An antibody approaching this site on Rpo10, an archaeal DNA-directed RNA polymerase subunit, faces a chemical problem: acidic and basic side chains mingle with a few hydrophobic ones on a mostly helical surface. Covering them means displacing the water that stabilizes their charges.

Target sequence: MMIPVRCFSCGRVIASDYIAFVNRINLIRETENREPTPEEIKKIFDDLGVKRYCCRRMILSHVDLMDDVMPFD

Starting antibody Fv: VH: DVQLQESGPSLVKPSQTLSLTCSVTGDKIPSKNYSWIRKFPGNRLEYMGYVDKSGKRYYNPSLKSRISITRDTSKNQYYLDLNSVTTEDTATYYCANRPLAYWGQGTLVTVSA VL: DIVLTQSPATLSVTPGNSVSLSCRASQSVTSVVHWYQQKSHESPRLLIKYADEQESGIPSRFSGSGSGTDFTLSINSVETEDFGMYFCQQSMSKPQTFGGGTKLEIK

Predicted structure:
Amino acid sequence: MMIPVRCFSCGRVIASDYIAFVNRINLIRETENREPTPEEIKKIFDDLGVKRYCCRRMILSHVDLMDDVMPFD
Amino acid sequence: DVQLQESGPSLVKPSQTLSLTCSVTGDKIPSKNYSWIRKFPGNRLEYMGYVDKSGKRYYNPSLKSRISITRDTSKNQYYLDLNSVTTEDTATYYCANRPLAYWGQGTLVTVSA
Amino acid sequence: DIVLTQSPATLSVTPGNSVSLSCRASQSVTSVVHWYQQKSHESPRLLIKYADEQESGIPSRFSGSGSGTDFTLSINSVETEDFGMYFCQQSMSKPQTFGGGTKLEIK
């Protein structure tokens, strides 16, 4: 499944951010043997400099996560 | 909590194979990544490799042709084999799991004629 | 390989004072840096994971910060039990690598 190169709303280049995000999520899954928490997901986005909701939502919609770990506010 | 214990010979001759066992005990949902790390004289740490829950292995390229890490899940044991050792392989060897949160006590292996 | 440079090599401190230990990566590791304490004749003990996440059971006087290439372990009000070696480790890129360590000793 391919994520678009750019965010549909703001035009930010997000394809490489998505790859880095998935790598960080998988690192947590492999080392902690659990799904990441909403706080960990937020930290990964902050680390990558992905701040806008539109970019975060687009990345998250391409990642298979449990609903109870999705960051909602 | 999880406990890890390294065992094996403390003295190995050059050109032989160093073989160590990590025995894992304790209750819990186990981490599936088991790593080997060694500490040289002079406090230098080297990450040697791991085996994960699916049996996937990773070896540090500096050791690639000499190292093998295997597991026996029925015994909760994890194994390190290091071939063709030299005196430069003298170190304290540790097994560990999770993001290196649980370490064994370590075992000193001396490589000497 | 990503080189982690820890400074200072030795840090002398009077108990009760606060200290900061530095770890610099040769390239970005995002925040995938972990901190360990190793006292004489003991195994390493994980203190901080992912730059700033305190491991369960670790005293609150230990904290971490940083992202990218520059990382800091802070110890607020050092106690006598804190003396020993401190190592940083990155696990963002394989091979995982360790810093050379900082020895924390009594002044």
């Amino acid at each position: 499944m391919m994520i678009p190169v750019r965010c549909f709303s703001c035009g930010r280049v997000i394809a490489s951010d998505y790859i880095a995000f998935v790598n960080r999520i998988n690192l947590i899954r492999e080392t902690e043997n659990r799904e990441p928490t909403p706080e960990e997901i937020k930290k990964i986005f902050d680390d990558l400099g992905v701040k806008r909701y539109c970019c975060r939502r687009m990345i998250l919609s391409h990642v298979d996560l449990m609903d109870d770990v999705m960051p909602f506010d | 909590d999880v406990q890890l214990q390294e065992s094996g010979p403390s003295l190995v001759k050059p050109s032989q194979t160093l073989s160590l066992t990590c025995s894992v005990t304790g209750d819990k949902i186990p981490s599936k990544n088991y790593s080997w790390i060694r500490k040289f004289p002079g406090n230098r740490l080297e990450y040697m490799g791991y085996v994960d829950k699916s049996g996937k292995r990773y070896y540090n390229p500096s050791l690639k042709s000499r190292i093998s890490i295997t597991r026996d899940t029925s015994k909760n044991q994890y194994y390190l084999d290091l071939n063709s050792v030299t005196t430069e392989d003298t170190a304290t060897y540790y097994c560990a799991n999770r993001p290196l949160a649980y370490w064994g006590q370590g075992t000193l292996v001396t490589v000497s004629a | 390989d990503i080189v982690l440079t820890q400074s200072p090599a030795t840090l002398s401190v009077t108990p009760g004072n606060s200290v900061s230990l530095s770890c610099r990566a040769s390239q970005s590791v995002t925040s995938v840096v972990h901190w360990y304490q190793q006292k004489s004749h003991e195994s390493p003990r994980l203190l901080i994971k992912y730059a700033d996440e305190q491991e369960s059971g670790i005293p609150s006087r230990f904290s971490g910060s940083g992202s990218g290439t520059d990382f800091t372990l802070s110890i607020n009000s050092v106690e006598t039990e804190d003396f020993g070696m401190y190592f940083c480790q990155q696990s963002m890129s394989k091979p995982q690598t360790f810093g050379g360590g900082t020895k924390l000793e009594i002044k």

All structures and binding effects here are computed, not measured. Binder residues are marked HC (heavy chain) or LC (light chain) and numbered sequentially along each chain. Each step is compared with the parent sequence, the best design so far, which changes only where stated.

## Step 1

What do LC S31->D and LC K49->S do to binding?

Prediction: Computed binding goes down. LC S31, in CDR-L1, hydrogen-bonds to target D47, which an aspartate would probably repel. Framework residue LC K49 only grazes target E32. The variant has no reliable pose, so its contacts are unknown.

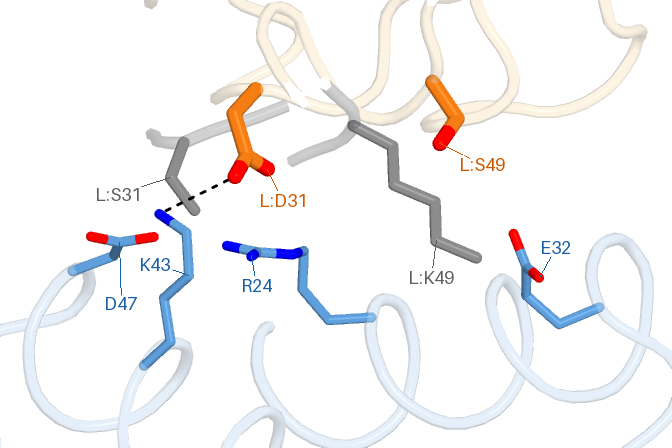
LC S31->D and LC K49->S (old side chains gray, new orange) with target R24, E32, K43 and D47 (blue). Throughout, dashed lines are the polar contacts of just the one model drawn; some don't hold up in repeat predictions, and the text doesn't count them.

## Step 2

How does HC R98->Y fare with LC Y50->F?

Prediction: The pair is computed to be unfavorable. HC R98, in CDR-H3, forms a salt bridge with target E32, while LC Y50, in CDR-L2, hydrogen-bonds to target T31 and shares a backbone hydrogen bond with target K43. The new contacts are uncertain; losing either the charge or the hydroxyl could matter.

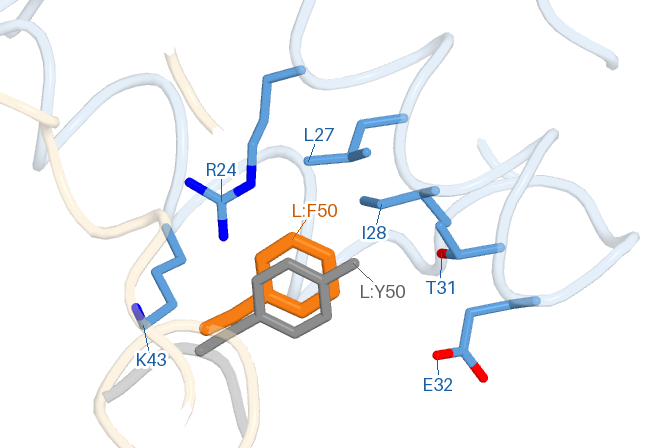
LC Y50->F with target I28, T31, E32 and K43.

## Step 3

Does LC K94->R, in CDR-L3, make a difference?

Prediction: Predicted affinity falls. The lysine has no stable target contact, and arginine keeps its charge but cannot be placed confidently. The contacts do not explain this result.

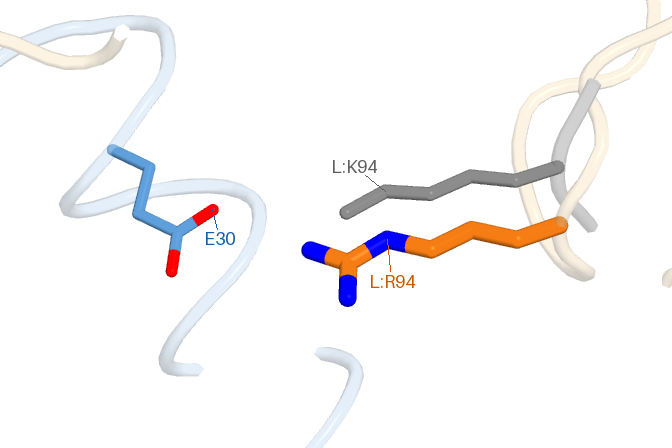
LC K94->R with target E30.

## Step 4

What follows from LC V32->W and LC E53->Q?

Prediction: The variant comes out behind in the prediction. LC V32 rests against target R24 and L27, and LC E53 pairs with target K43 despite the nearby acidic target E40. No clear pose emerges, but tryptophan may crowd the patch, and glutamine gives up the salt bridge.

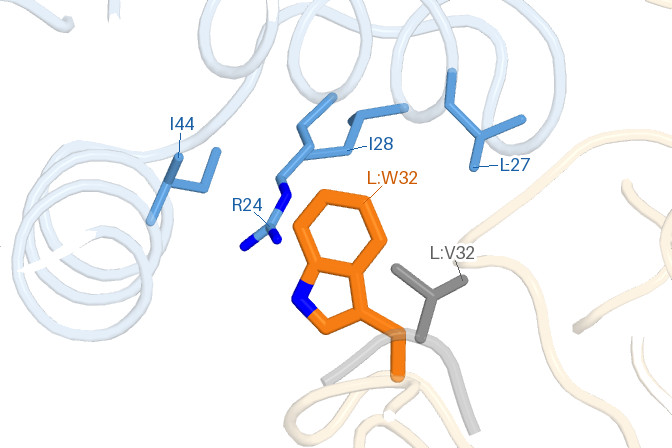
LC V32->W with target R24, L27, I28 and I44.

## Step 5

What happens with LC T30->S and LC Y50->M?

Prediction: This design is predicted to bind more weakly. LC T30, in CDR-L1, hydrogen-bonds to target R24. Serine could keep that bond, whereas methionine lacks tyrosine's ring and hydroxyl, making it the likelier cause, though the new geometry is unresolved.

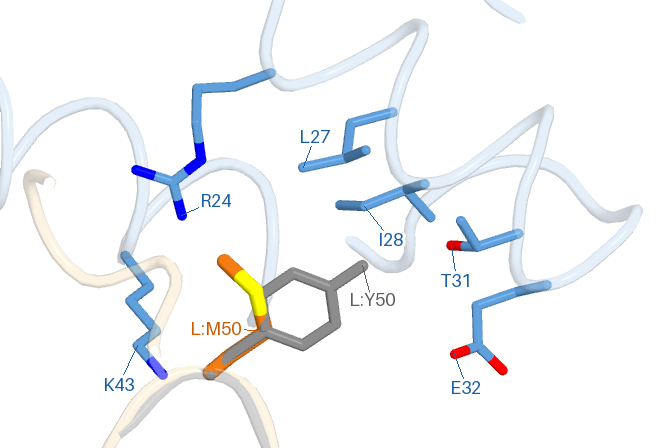
LC Y50->M, overlaid on the earlier pose, with target I28, T31, E32 and K43.

## Step 6

How does binding respond to LC S31->R and LC D52->E?

Prediction: Predicted affinity falls. LC S31 bonds to target D47, and LC D52 forms a salt bridge with target K43. Both replacements complement those charges, yet yield no dependable pose; perhaps the longer side chains do not fit.

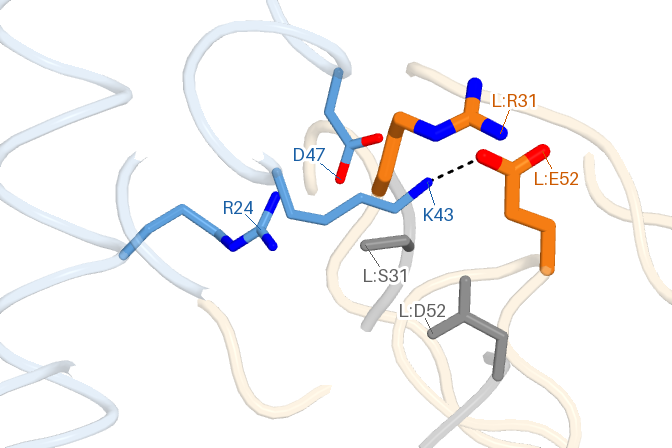
LC S31->R and LC D52->E with target R24, K43 and D47.

## Step 7

What is the effect of HC P99->Q with LC V32->D?

Prediction: The combination is computed to be unfavorable. HC P99, in CDR-H3, lies against target E32, and LC V32 against target R24 and L27. The new arrangement is unclear, but burying a charge beside leucine is plausibly costly.

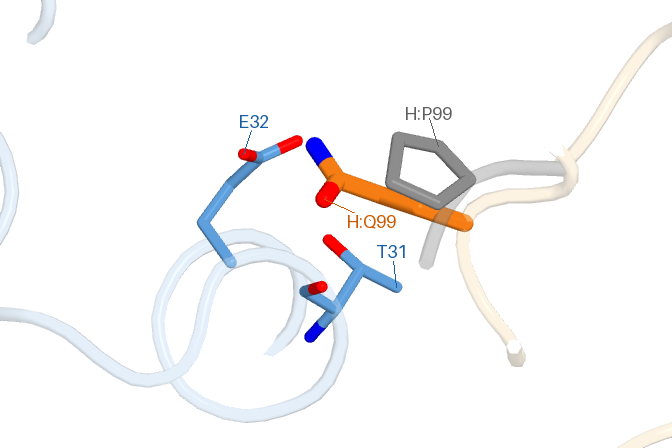
HC P99->Q, overlaid on the earlier pose, with target T31 and E32.

## Step 8

How does HC P99->A fare with HC A101->D?

Prediction: The pair comes out ahead in the prediction and joins the parent sequence. Where proline pressed against target E32, alanine only brushes target T31 and E32. HC position 101 has no stable contact before or after, and LC Y50 loses its bond to target T31. These contacts do not explain the gain; CDR-H3 may settle differently.

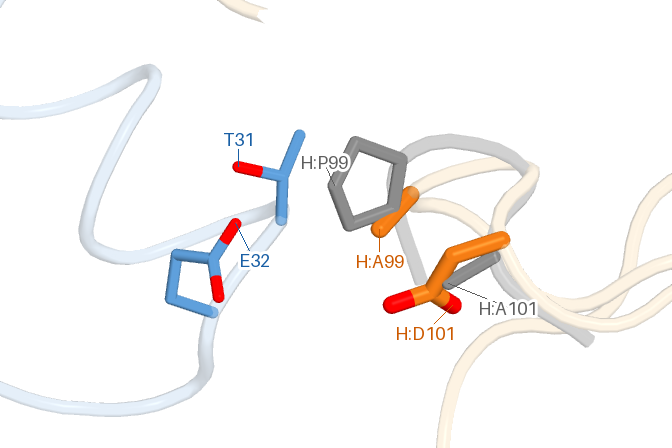
HC P99->A and HC A101->D with target T31 and E32.

## Step 9

What do HC R98->N and LC S31->Y do?

Prediction: Computed binding goes down sharply. In the new parent sequence, HC R98 lies against target E30 and T31 and forms a salt bridge with the former, while LC S31 still bonds to target D47. The variant cannot be placed reliably; lost charge and added bulk may both contribute.

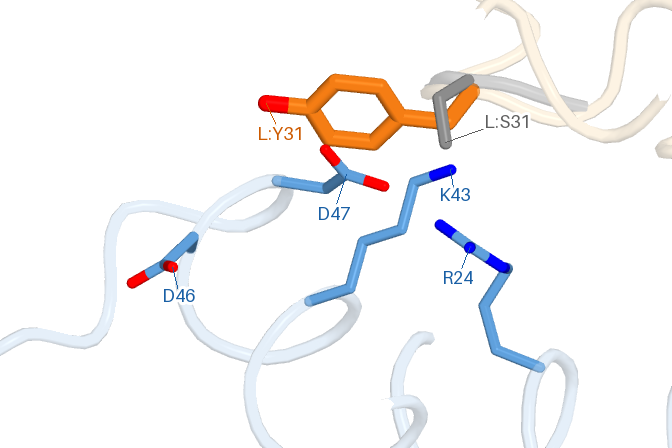
LC S31->Y, overlaid on the earlier pose, with target R24, K43, D46 and D47.

## Step 10

What happens with HC N33->G and LC T30->G?

Prediction: The design is predicted to bind far more weakly. HC N33, in CDR-H1, hydrogen-bonds to the backbone of target E30, and LC T30 to target R24. Glycines remove both side chains and may loosen the loops, though no trustworthy pose confirms this.

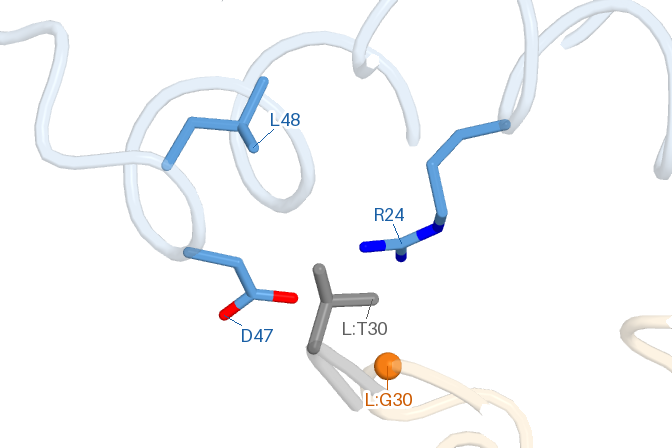
LC T30->G with target R24, D47 and L48.

## Step 11

How does LC Y50->K fare alone?

Prediction: It comes out far behind in the prediction. The tyrosine shares a backbone hydrogen bond with target K43. Lysine's placement is uncertain, and that neighbor may repel it. The earlier phenylalanine and methionine variants also fit a preference for both ring and hydroxyl.

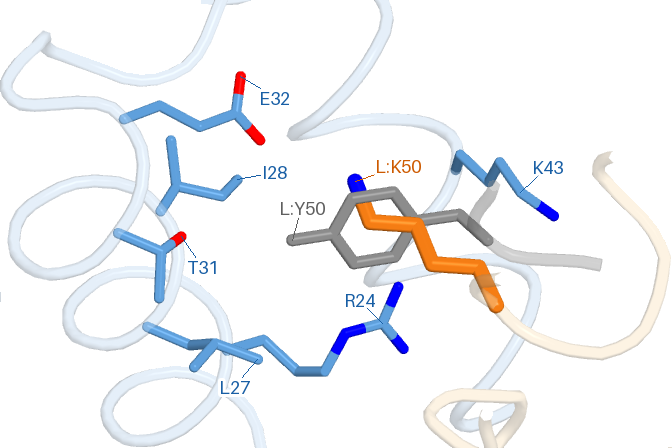
LC Y50->K with target I28, T31, E32 and K43.

## Step 12

Does LC T30->I make a difference?

Prediction: Predicted affinity falls steeply. Isoleucine keeps threonine's branching, but its side chain cannot hydrogen-bond to target R24. Although its contacts are unknown, this suggests that the position needs a polar group.

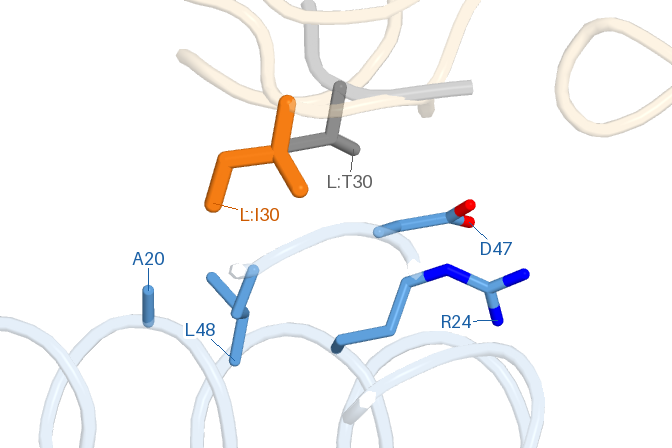
LC T30->I with target A20, R24, D47 and L48.

## Step 13

What does LC S91->A, in CDR-L3, do?

Prediction: Computed binding is about unchanged, and the parent sequence keeps serine. Both residues merely skim target L27, so the hydroxyl seems to contribute little.

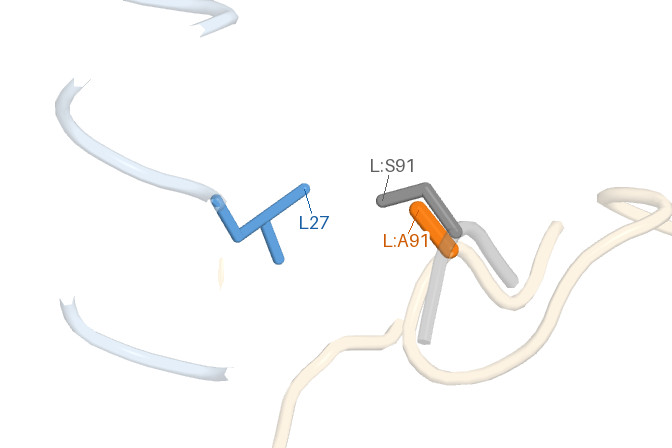
LC S91->A with target L27.

## Step 14

What follows from HC Y50->R and LC E53->L?

Prediction: Together they are computed to be unfavorable. HC Y50, in CDR-H2, hydrogen-bonds to target E30, and LC E53 pairs with target K43. The new pose is doubtful, but leucine, like glutamine earlier, cannot form that salt bridge, a possible shared cause.

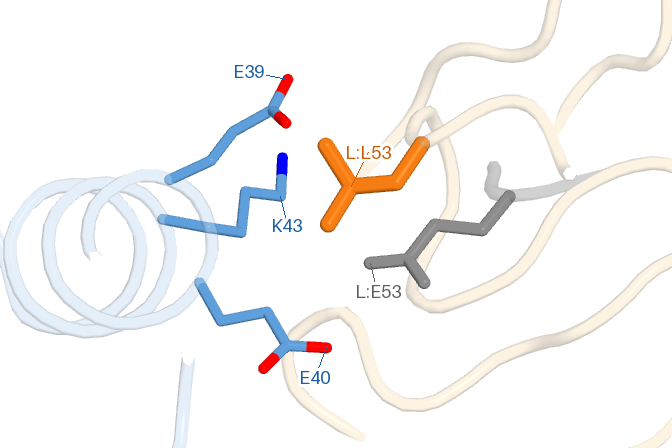
LC E53->L with target E39, E40 and K43.

## Step 15

How does binding respond to LC S31->A?

Prediction: The variant is predicted to bind more weakly. Alanine removes the hydroxyl without adding bulk. Even without a reliable pose, this points to serine's hydrogen bond with target D47 as useful.

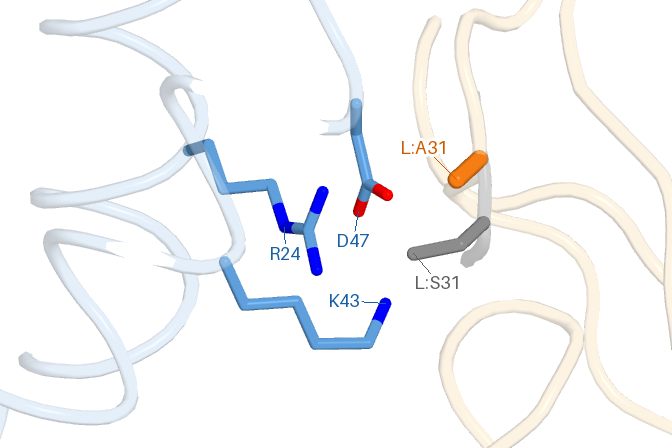
LC S31->A with target R24, K43 and D47.

## Step 16

What is the effect of HC K32->Y with LC S31->P?

Prediction: Computed binding goes down by a wide margin. HC K32, in CDR-H1, has no stable target contact. Proline removes the hydroxyl facing target D47 and may distort CDR-L1, but the new structure is uncertain and neither mutation is isolated.

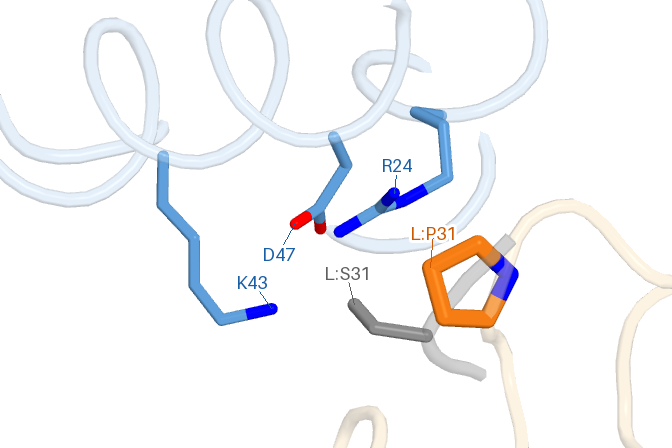
LC S31->P with target R24, K43 and D47.

## Step 17

How does HC K32->D fare alone?

Prediction: Predicted affinity rises greatly, and the mutation enters the parent sequence. Where lysine had no steady partner, aspartate hydrogen-bonds to target N33. Elsewhere, LC T30 gains packing against target D47, while LC S31 gains contact with target K43 and a backbone hydrogen bond with target D47. The new anchor may help seat both chains.

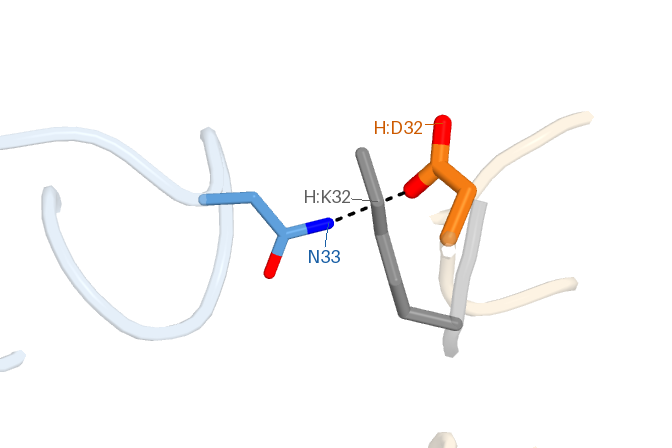
HC K32->D with target N33.

## Step 18

What happens with HC N33->V and LC T30->Q?

Prediction: The design is predicted to bind more tightly, and both mutations are kept. Valine loses the bond to the backbone of target E30. Glutamine retains the bond to target R24 and contact with target D47, and adds packing against that arginine. LC K49 now touches target E32 and escapes the like charge of target R34, while HC R98 loses packing against target E30. Glutamine's reach may help, but either mutation could be responsible.

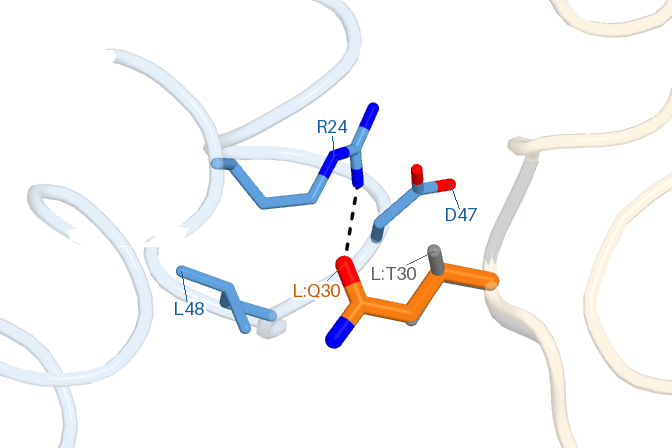
LC T30->Q with target R24, D47 and L48.

## What the predictions favor

The best design carries HC K32->D, HC N33->V, HC P99->A, HC A101->D and LC T30->Q. It comes out far ahead of the start in the prediction, with moderate confidence in its interface.

Final sequence: VH: DVQLQESGPSLVKPSQTLSLTCSVTGDKIPSDVYSWIRKFPGNRLEYMGYVDKSGKRYYNPSLKSRISITRDTSKNQYYLDLNSVTTEDTATYYCANRALDYWGQGTLVTVSA VL: DIVLTQSPATLSVTPGNSVSLSCRASQSVQSVVHWYQQKSHESPRLLIKYADEQESGIPSRFSGSGSGTDFTLSINSVETEDFGMYFCQQSMSKPQTFGGGTKLEIK

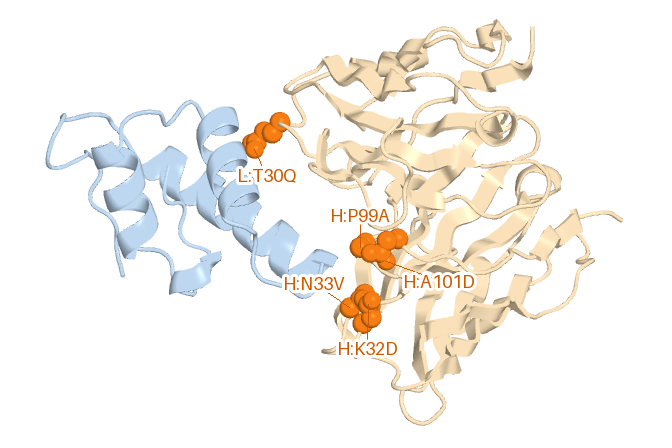
The final complex, with the target pale blue, the binder pale orange and mutated side chains as orange spheres.

The predictions favor polar groups of suitable length: LC Q30 for target R24, the small hydroxyl of LC S31 for target D47, and HC D32, the clearest single gain, for target N33. They also favor aromatic LC Y50, which finally rests against target I28 and hydrogen-bonds to target E32.

Paired mutations suggest, less directly, keeping compact, hydrophobic LC V32 against target R24 and L27, acidic LC D52 and LC E53 around target K43, and basic HC R98 and LC K49 opposite target E30 and E32, respectively. HC A99 and HC D101 are favored together, although the aspartate ends up near the like charge of target E32.

The predictions discourage a nonpolar side chain at LC position 30, bulk or hydroxyl loss at LC position 31, and replacing LC Y50. Opposite charges alone appear insufficient here; size and placement seem to matter too.